The GxxExxY protein, a bacterial target, posed a problem of mixed chemistry. The site considered here combines a β-strand with helical and loop residues, and its hydrophobic side chains lie among lysines and arginines. Any binder covering such a surface has to repay the cost of stripping water from the polar groups. The effects described below come from a model that predicts structures, and neither the poses nor the outcomes need reflect real binding.

Target sequence: MTYQGREYVVRRKDLLYPELSFKINGVLIEVFKQLGGGHRESYYQKGVAAGLTKEALKFEEQYYVPLKCFDSMVGKYYLDFLIDDKIVLELKRGQFVSAQVIAQTKQYLVALNLKLAIVACFTHSGVVIKRVINEY

Starting nanobody (VHH): QVQLQESGGGLVQAGGSLRLSCAASGSDIEILTMGWYRQAPGKQRELLASIEDGGTTKYADSVKDRFTISRDNAKNTVYLQINSLKPEDTAVYYCNSFIKEDWDEFGFYWGQGTQVTVSS

Folding the sequences together gives this model.
Amino acid sequence: MTYQGREYVVRRKDLLYPELSFKINGVLIEVFKQLGGGHRESYYQKGVAAGLTKEALKFEEQYYVPLKCFDSMVGKYYLDFLIDDKIVLELKRGQFVSAQVIAQTKQYLVALNLKLAIVACFTHSGVVIKRVINEY
Amino acid sequence: QVQLQESGGGLVQAGGSLRLSCAASGSDIEILTMGWYRQAPGKQRELLASIEDGGTTKYADSVKDRFTISRDNAKNTVYLQINSLKPEDTAVYYCNSFIKEDWDEFGFYWGQGTQVTVSS
Repeated sequence: MTYQGREYVVRRKDLLYPELSFKINGVLIEVFKQLGGGHRESYYQKGVAAGLTKEALKFEEQYYVPLKCFDSMVGKYYLDFLIDDKIVLELKRGQFVSAQVIAQTKQYLVALNLKLAIVACFTHSGVVIKRVINEY
Repeated sequence: QVQLQESGGGLVQAGGSLRLSCAASGSDIEILTMGWYRQAPGKQRELLASIEDGGTTKYADSVKDRFTISRDNAKNTVYLQINSLKPEDTAVYYCNSFIKEDWDEFGFYWGQGTQVTVSS
């Protein structure tokens, strides 16, 4: 029986960038399958970069996000990845994707005028993947 | 946090049988999709069987006549009965769980694996 990954990755018919998202999720899962848990976040970042390269995806690492108020620079942030100029990908270690991380990620999407982020949390036994949508 | 522990592997002669076990903690297996994979030396990990949260089972064509996945919700344990074993079945066998938290969140979890060695 050929078994597709659809049952391990929930797909919604109305998902933004479904083909690109599927490739990114596949990279995240494969990184955990090869590395296992308990590594430094930077090791997962390098593994993900290698996987995105193997999928021939365009991406930027440590993508600069200026924060402005009254047209003045008041802060800055660096995203782990911007993929195909469309999807923000943020990597975390821990157990869950926190509400604070979701809220901060939404703010970055608004600042960049982007619609979708993926937050991946590498745990000791697996990976938790959360889609964050900018509804504005 | 889901954790998975496989057991029941070992050395067995061709034609023999084993029952592999996967004990889960951190979530009830009733709400999970559980699967069994194997990885032979130098090969990629391949999916063998799965059981959905509703009890529906699926099998890879290569094993569907010889392997049976089942679960015991009271023991929070998933089983793989592997019959008519061949030397080609020698591999590390892994349990996996997939959990859907909601429409936009997923978790993928793996056990440590249990070795099955089939002698001729």

Residues are numbered sequentially along each chain, without an antibody numbering scheme. All mutations were in the binder, and each variant was made from the running best and compared with it.

## Position 30

Mutating Glu30 to Ile in CDR1 was predicted to stabilize the complex greatly. Neither residue made a lasting contact with the target, so the effect was presumably indirect. The pose shifted, bringing binder Phe98 against target Ile29 and binder Phe108 against target Phe32. The salt bridge to target Lys130 passed from Asp102 to Glu105, while Val2 and Tyr109 lost their contacts with target Ser125. This variant became the running best.

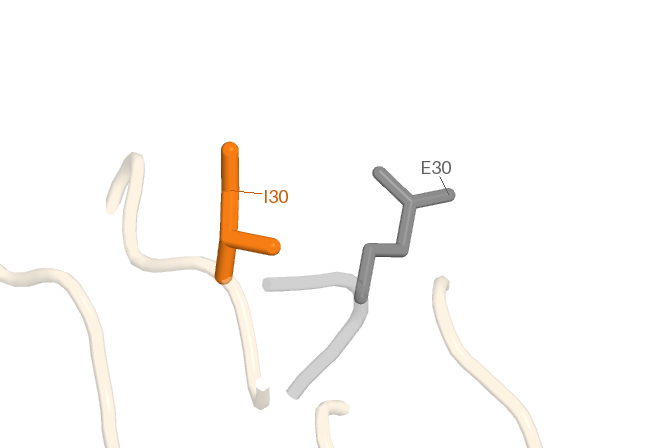
Glu30 to Ile, with the old binder laid onto the new pose, the old side chain gray and the new one orange; target residues, elsewhere blue, are too distant to be drawn. Here and below, any dashes link polar atoms that lie close in one sampled model; some don't hold up in repeat predictions, and the text doesn't count them.

## Positions 28 and 106

A variant combining Asp28 to Asn with Phe106 to Ile was predicted to bind much more weakly. Position 28, in CDR1, had no steady partner in either form, and position 106, in CDR3, kept its backbone hydrogen bond to target Ile129. A shift in pose broke the salt bridge from Glu105 to target Lys130, but the contacts did not readily explain so large a loss.

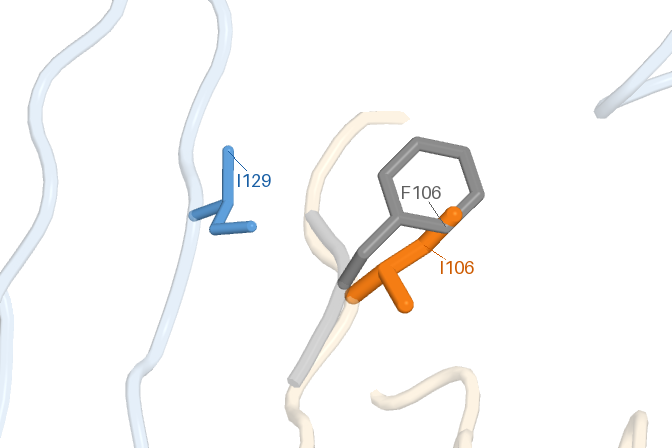
Phe106 to Ile beside target Ile129.

## Positions 54, 98 and 105

Together, Gly54 to Asp, Phe98 to Leu and Glu105 to Thr had a positive predicted effect. Position 54, in CDR2, remained outside the interface. In CDR3, Leu98 only grazed target Ile29, where the phenylalanine had packed, and Thr105 hydrogen-bonded to target Lys130 in place of the glutamate's salt bridge and its packing against Val128 and Lys130. In the adjusted pose, binder Phe106 settled against target Asn25 and Ile129, which may have outweighed those losses. No mutation could be credited alone, and all three were carried forward.

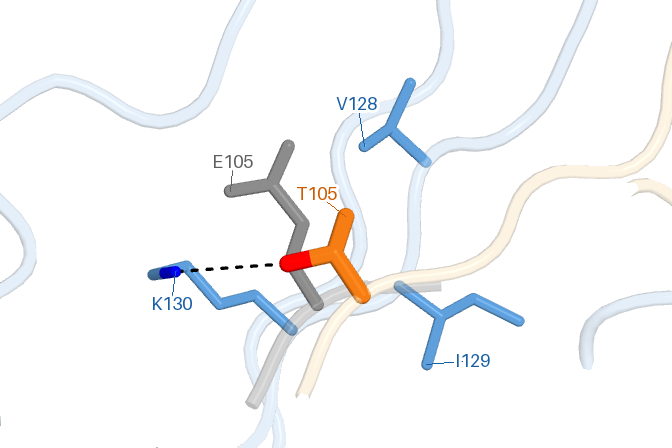
Glu105 to Thr with target Val128, Ile129 and Lys130.

## Position 108

Changing Phe108 to Lys made the nanobody far less likely to bind, by the model. This CDR3 ring had rested on target Ile29, Phe32 and Lys33 while its backbone paired with target Val127. The variant could not be placed reliably. A likely reason is that lysine brought a positive charge to a largely nonpolar patch already bordered by one.

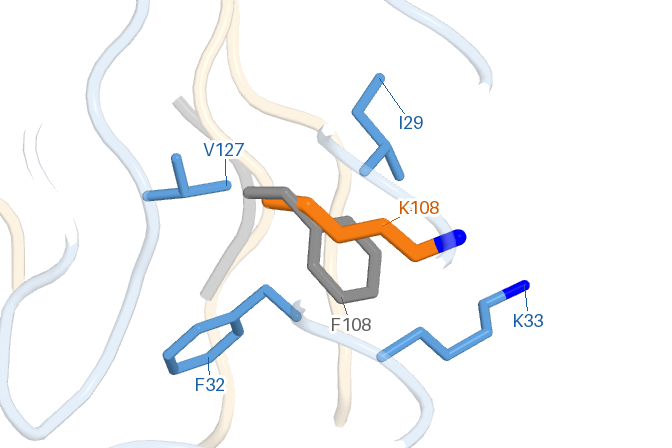
Phe108 to Lys, laid onto the earlier pose, with target Ile29, Phe32, Lys33 and Val127.

## Positions 106 and 108

The pair Phe106 to Met and Phe108 to Ile was predicted to be severely damaging. The binder adopted a different pose, with CDR3 displaced along the target strand. Position 106 paired with target Arg131 instead of Ile129, and position 108 with Ile129 instead of Val127. Met106 now lay against target Leu15 and Arg131, and Ile108 against Val10 and Ile129. Hydrophobic character alone was apparently insufficient to hold the original register.

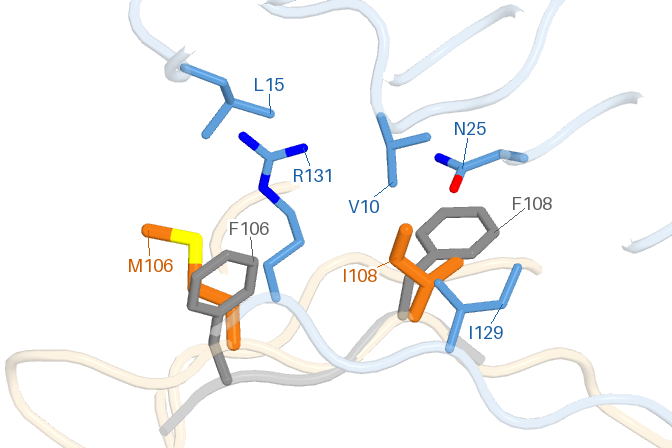
Phe106 to Met and Phe108 to Ile, with the old binder laid onto the new pose, among target Val10, Leu15, Asn25, Ile129 and Arg131.

## Positions 98 and 108

Leu98 to Val with Phe108 to Arg was predicted to destabilize the complex strongly. No dependable pose emerged. Leu98 had offered only marginal contact with target Ile29, so the more probable cause was the exchange of a well-packed ring for a cation, as in the lysine variant.

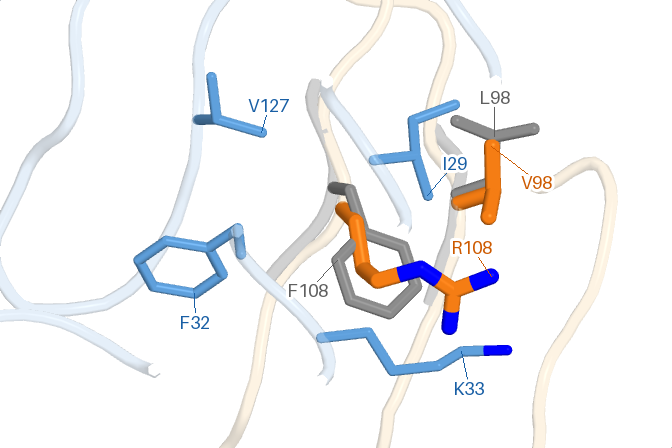
Leu98 to Val and Phe108 to Arg, laid onto the earlier pose, with target Ile29, Phe32, Lys33 and Val127.

## Positions 104, 105 and 106

The predicted effect of Asp104 to Leu, Thr105 to Tyr and Phe106 to Ser was strongly negative. In the running best, Asp104 had formed a salt bridge and Thr105 a hydrogen bond with target Lys130, while Phe106 covered target Asn25 and Ile129. Replacing these polar and nonpolar supports at once left the pose uncertain, and their contributions could not be separated.

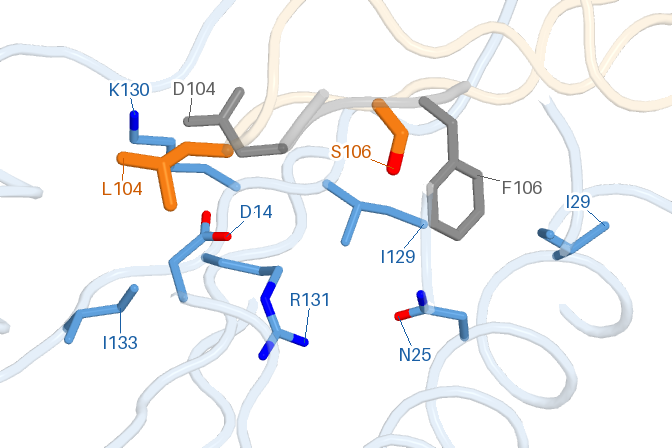
Asp104 to Leu and Phe106 to Ser, with target residues including Asn25, Ile129, Lys130 and Arg131.

## Positions 104 and 108

With Asp104 to Tyr and Phe108 to His, binding was much less likely, by the model. Tyrosine removed the charge facing target Lys130, and histidine offered a smaller, more polar ring to target Ile29 and Phe32. Either could have contributed to the lack of a convincing pose.

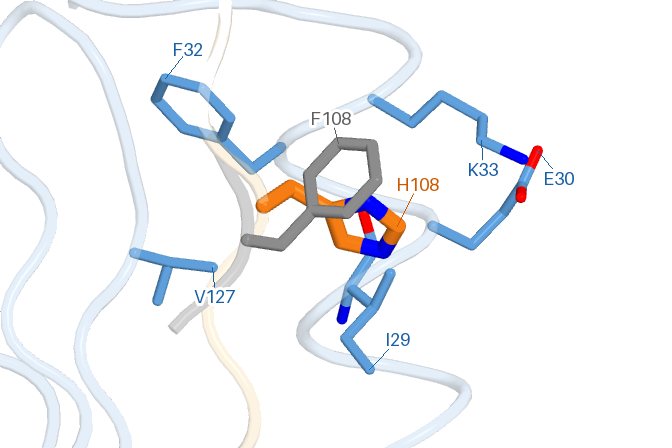
Phe108 to His, laid onto the earlier pose, with target Ile29, Glu30, Phe32, Lys33 and Val127.

## Positions 107 and 108

The variant carrying Gly107 to Val and Phe108 to Val was predicted to bind far more weakly. Its position on the target was unresolved. Gly107 had only brushed target Val127 and Val128, and a branched side chain there may have crowded the strand just as the shorter residue at 108 reduced packing against the helix.

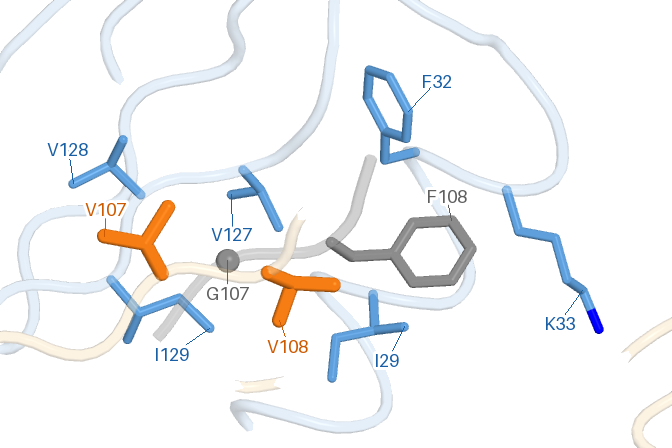
Gly107 to Val and Phe108 to Val, with target Ile29, Phe32, Lys33, Val127, Val128 and Ile129.

## Position 104

On its own, Asp104 to Met was predicted to be damaging. In a shifted pose, methionine retained the backbone hydrogen bond to target Arg131 and lay against Arg131 and Ile133, but the salt bridge to Lys130 was gone. The added packing seemed a poor substitute for charge pairing on this basic stretch of the target.

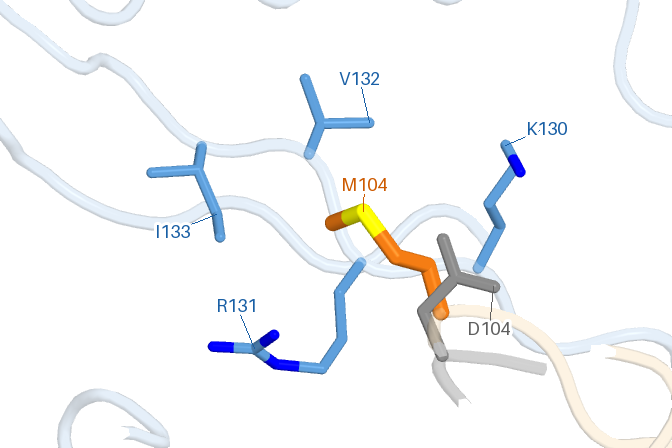
Asp104 to Met beside target Lys130, Arg131, Val132 and Ile133.

## Positions 106, 107 and 108

Introducing Phe106 to Thr, Gly107 to Ile and Phe108 to Glu had a large negative predicted effect. The model found no trustworthy arrangement. Both rings that had covered target Asn25, Ile29, Phe32 and Ile129 were lost, and burying a carboxylate at 108 would probably be costly, even near target Lys33.

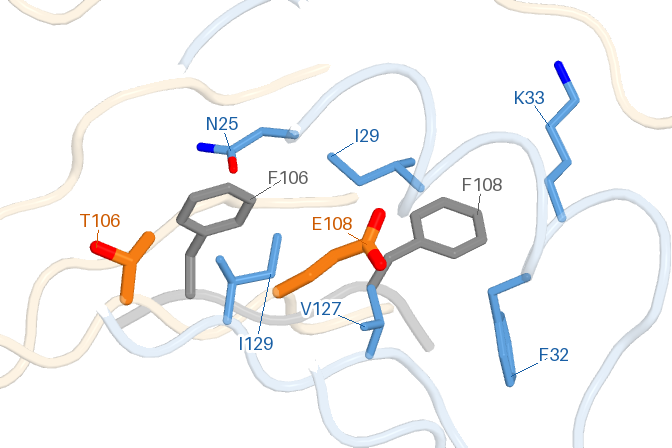
Phe106 to Thr and Phe108 to Glu, with target Asn25, Ile29, Phe32, Lys33, Val127 and Ile129.

## Position 103

Trp103 to Glu, in CDR3, was predicted to be tolerated, with no clear gain or loss. The tryptophan had lacked a persistent partner, whereas glutamate formed a salt bridge and a backbone hydrogen bond with target Arg12. As the pose shifted, binder Tyr37 hydrogen-bonded to target Lys33, and Asp104 moved its salt bridge from target Lys130 to Arg131. The new polar contacts may only have repaid their desolvation cost. The mutation was not retained.

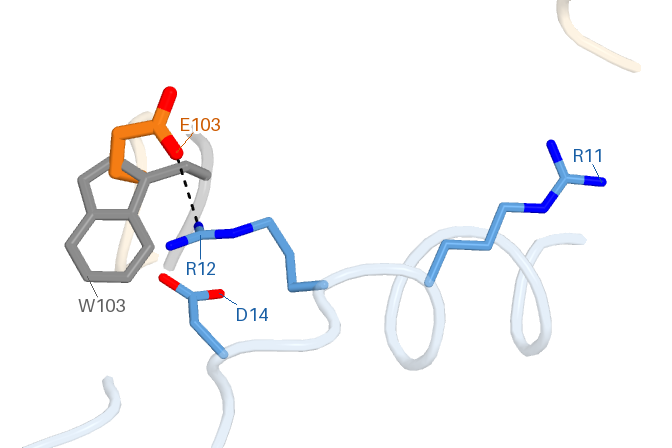
Trp103 to Glu with target Arg11, Arg12 and Asp14.

## Positions 53 and 106

Combining Asp53 to Tyr with Phe106 to Ile gave a variant predicted to bind more tightly. Position 53, in CDR2, made no regular contact before or after. Ile106 preserved the packing against target Asn25 and Ile129 and the backbone bond to the latter, and framework Tyr37 gained a hydrogen bond to target Lys33. Ile106 had earlier fared poorly alongside Asn28 in a different background, so the gain could not be assigned to isoleucine itself. Both mutations entered the running best.

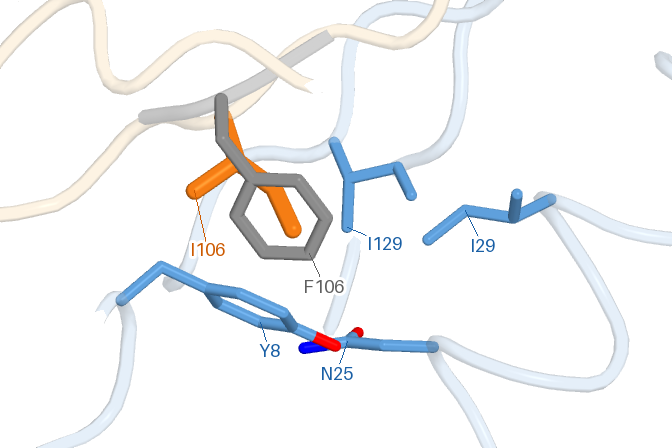
Phe106 to Ile among target Tyr8, Asn25, Ile29 and Ile129.

## Positions 32 and 104

Leu32 to Arg and Asp104 to Gln were jointly predicted to destabilize the complex. In CDR1, Leu32 had leaned on target Tyr8, a contact that arginine did not maintain. Gln104 kept the backbone bond to target Arg131 but lost both packing and charge pairing with Lys130. This agreed with the methionine result, although either mutation could have been responsible.

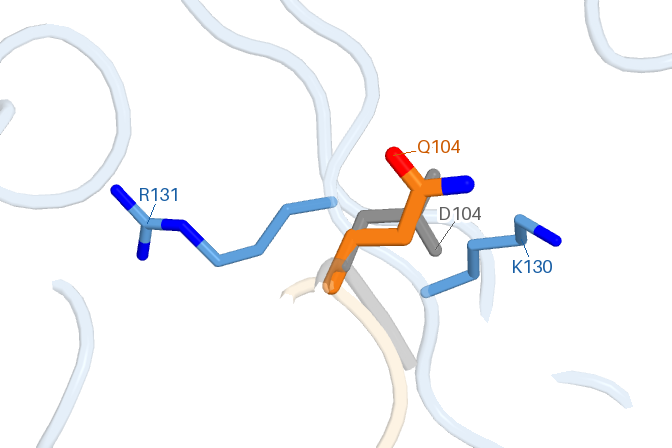
Asp104 to Gln beside target Lys130 and Arg131.

## Position 108 revisited

Made alone, Phe108 to Val was predicted to weaken binding. Valine kept the backbone bond to target Val127 and touched target Tyr3 and Ile29, but no longer reached Phe32 or Lys33. The pose shifted, bringing binder Gln1 against target Gln95 while separating Tyr37, Leu98 and Trp103 from target Lys33, Ile29 and Asp14, respectively. Valine thus appeared able to sustain strand pairing but too small to span the helical patch.

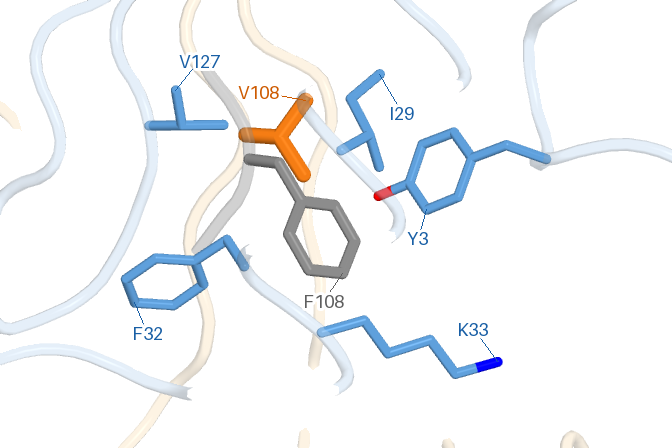
Phe108 to Val with target Tyr3, Ile29, Phe32, Lys33 and Val127.

## Position 33

The predicted effect of Thr33 to Ser, in CDR1, was essentially neutral. A glancing contact with target Gln4 disappeared, as did the packing of Trp103 against target Asp14, suggesting that neither mattered much. The running best kept threonine.

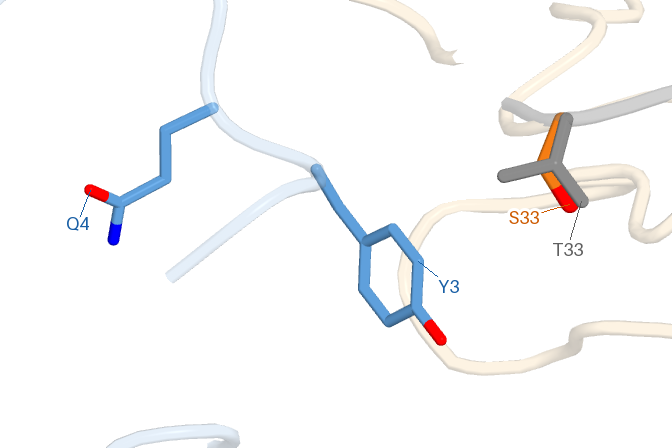
Thr33 to Ser near target Tyr3 and Gln4.

## Position 98

Mutating Leu98 to Tyr left the nanobody less likely to bind, by the model. Both side chains packed against target Ile29. Binder Trp103 lost contact with target Asp14, but the same loss had been harmless in the preceding variant, so the contacts did not explain the result. Leucine was retained.

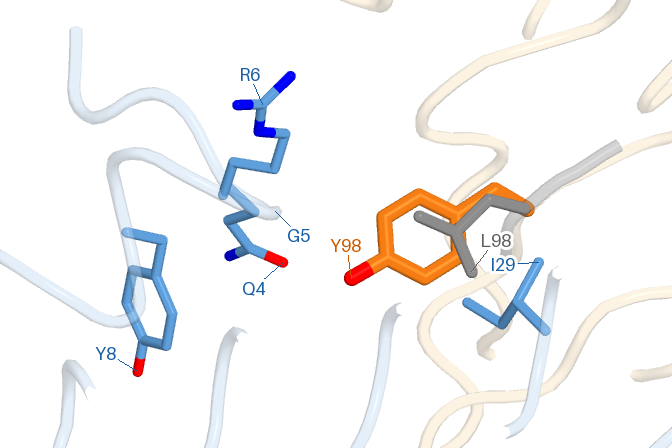
Leu98 to Tyr with target Gln4, Gly5, Arg6, Tyr8 and Ile29.

## The resulting design

The best design overall carried Glu30 to Ile, Asp53 to Tyr, Gly54 to Asp, Phe98 to Leu, Glu105 to Thr and Phe106 to Ile. It had a confidently modelled interface and was predicted to bind much more tightly than the starting nanobody.

Final sequence: QVQLQESGGGLVQAGGSLRLSCAASGSDIIILTMGWYRQAPGKQRELLASIEYDGTTKYADSVKDRFTISRDNAKNTVYLQINSLKPEDTAVYYCNSLIKEDWDTIGFYWGQGTQVTVSS

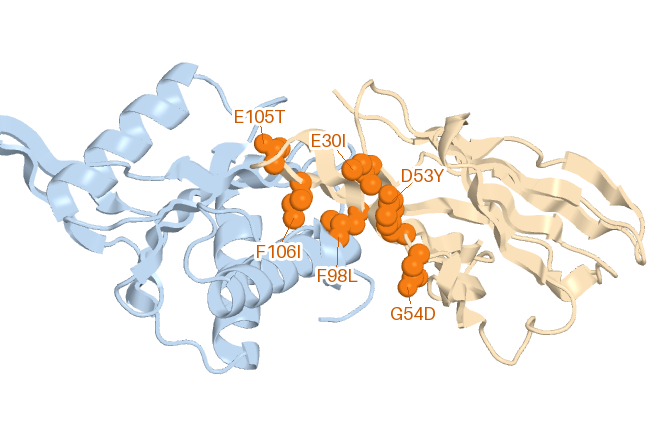
The whole final complex, with the target pale blue, the binder pale orange and the side chains that differ from the start as orange spheres.

The predictions favored a binder that extended the target's strand, with the backbone at positions 104, 106, 108 and 110 bonded to target Arg131, Ile129, Val127 and Ser125, respectively. The clearest side-chain preference was for phenylalanine at 108, covering target Ile29, Phe32 and Lys33 alongside framework Trp110. Every variant that replaced it fared worse. Position 104 favored aspartate opposite the target's basic residues, and threonine at 105 supplied a further hydrogen bond to target Lys130. Position 106 accommodated a bulky hydrophobe, phenylalanine or, in a suitable background, isoleucine, while leucine was preferred to tyrosine at 98.

At the margins, binder Leu32 and Tyr37 engaged target Tyr8 and Lys33, and positions 33 and 103 tolerated the substitutions tried. Isoleucine at 30 was strongly favored over glutamate despite lying outside the interface. By these predictions, the changes to avoid were a charged or small residue at 108, loss of the negative charge at 104, and simultaneous replacement of several residues from 106 to 108.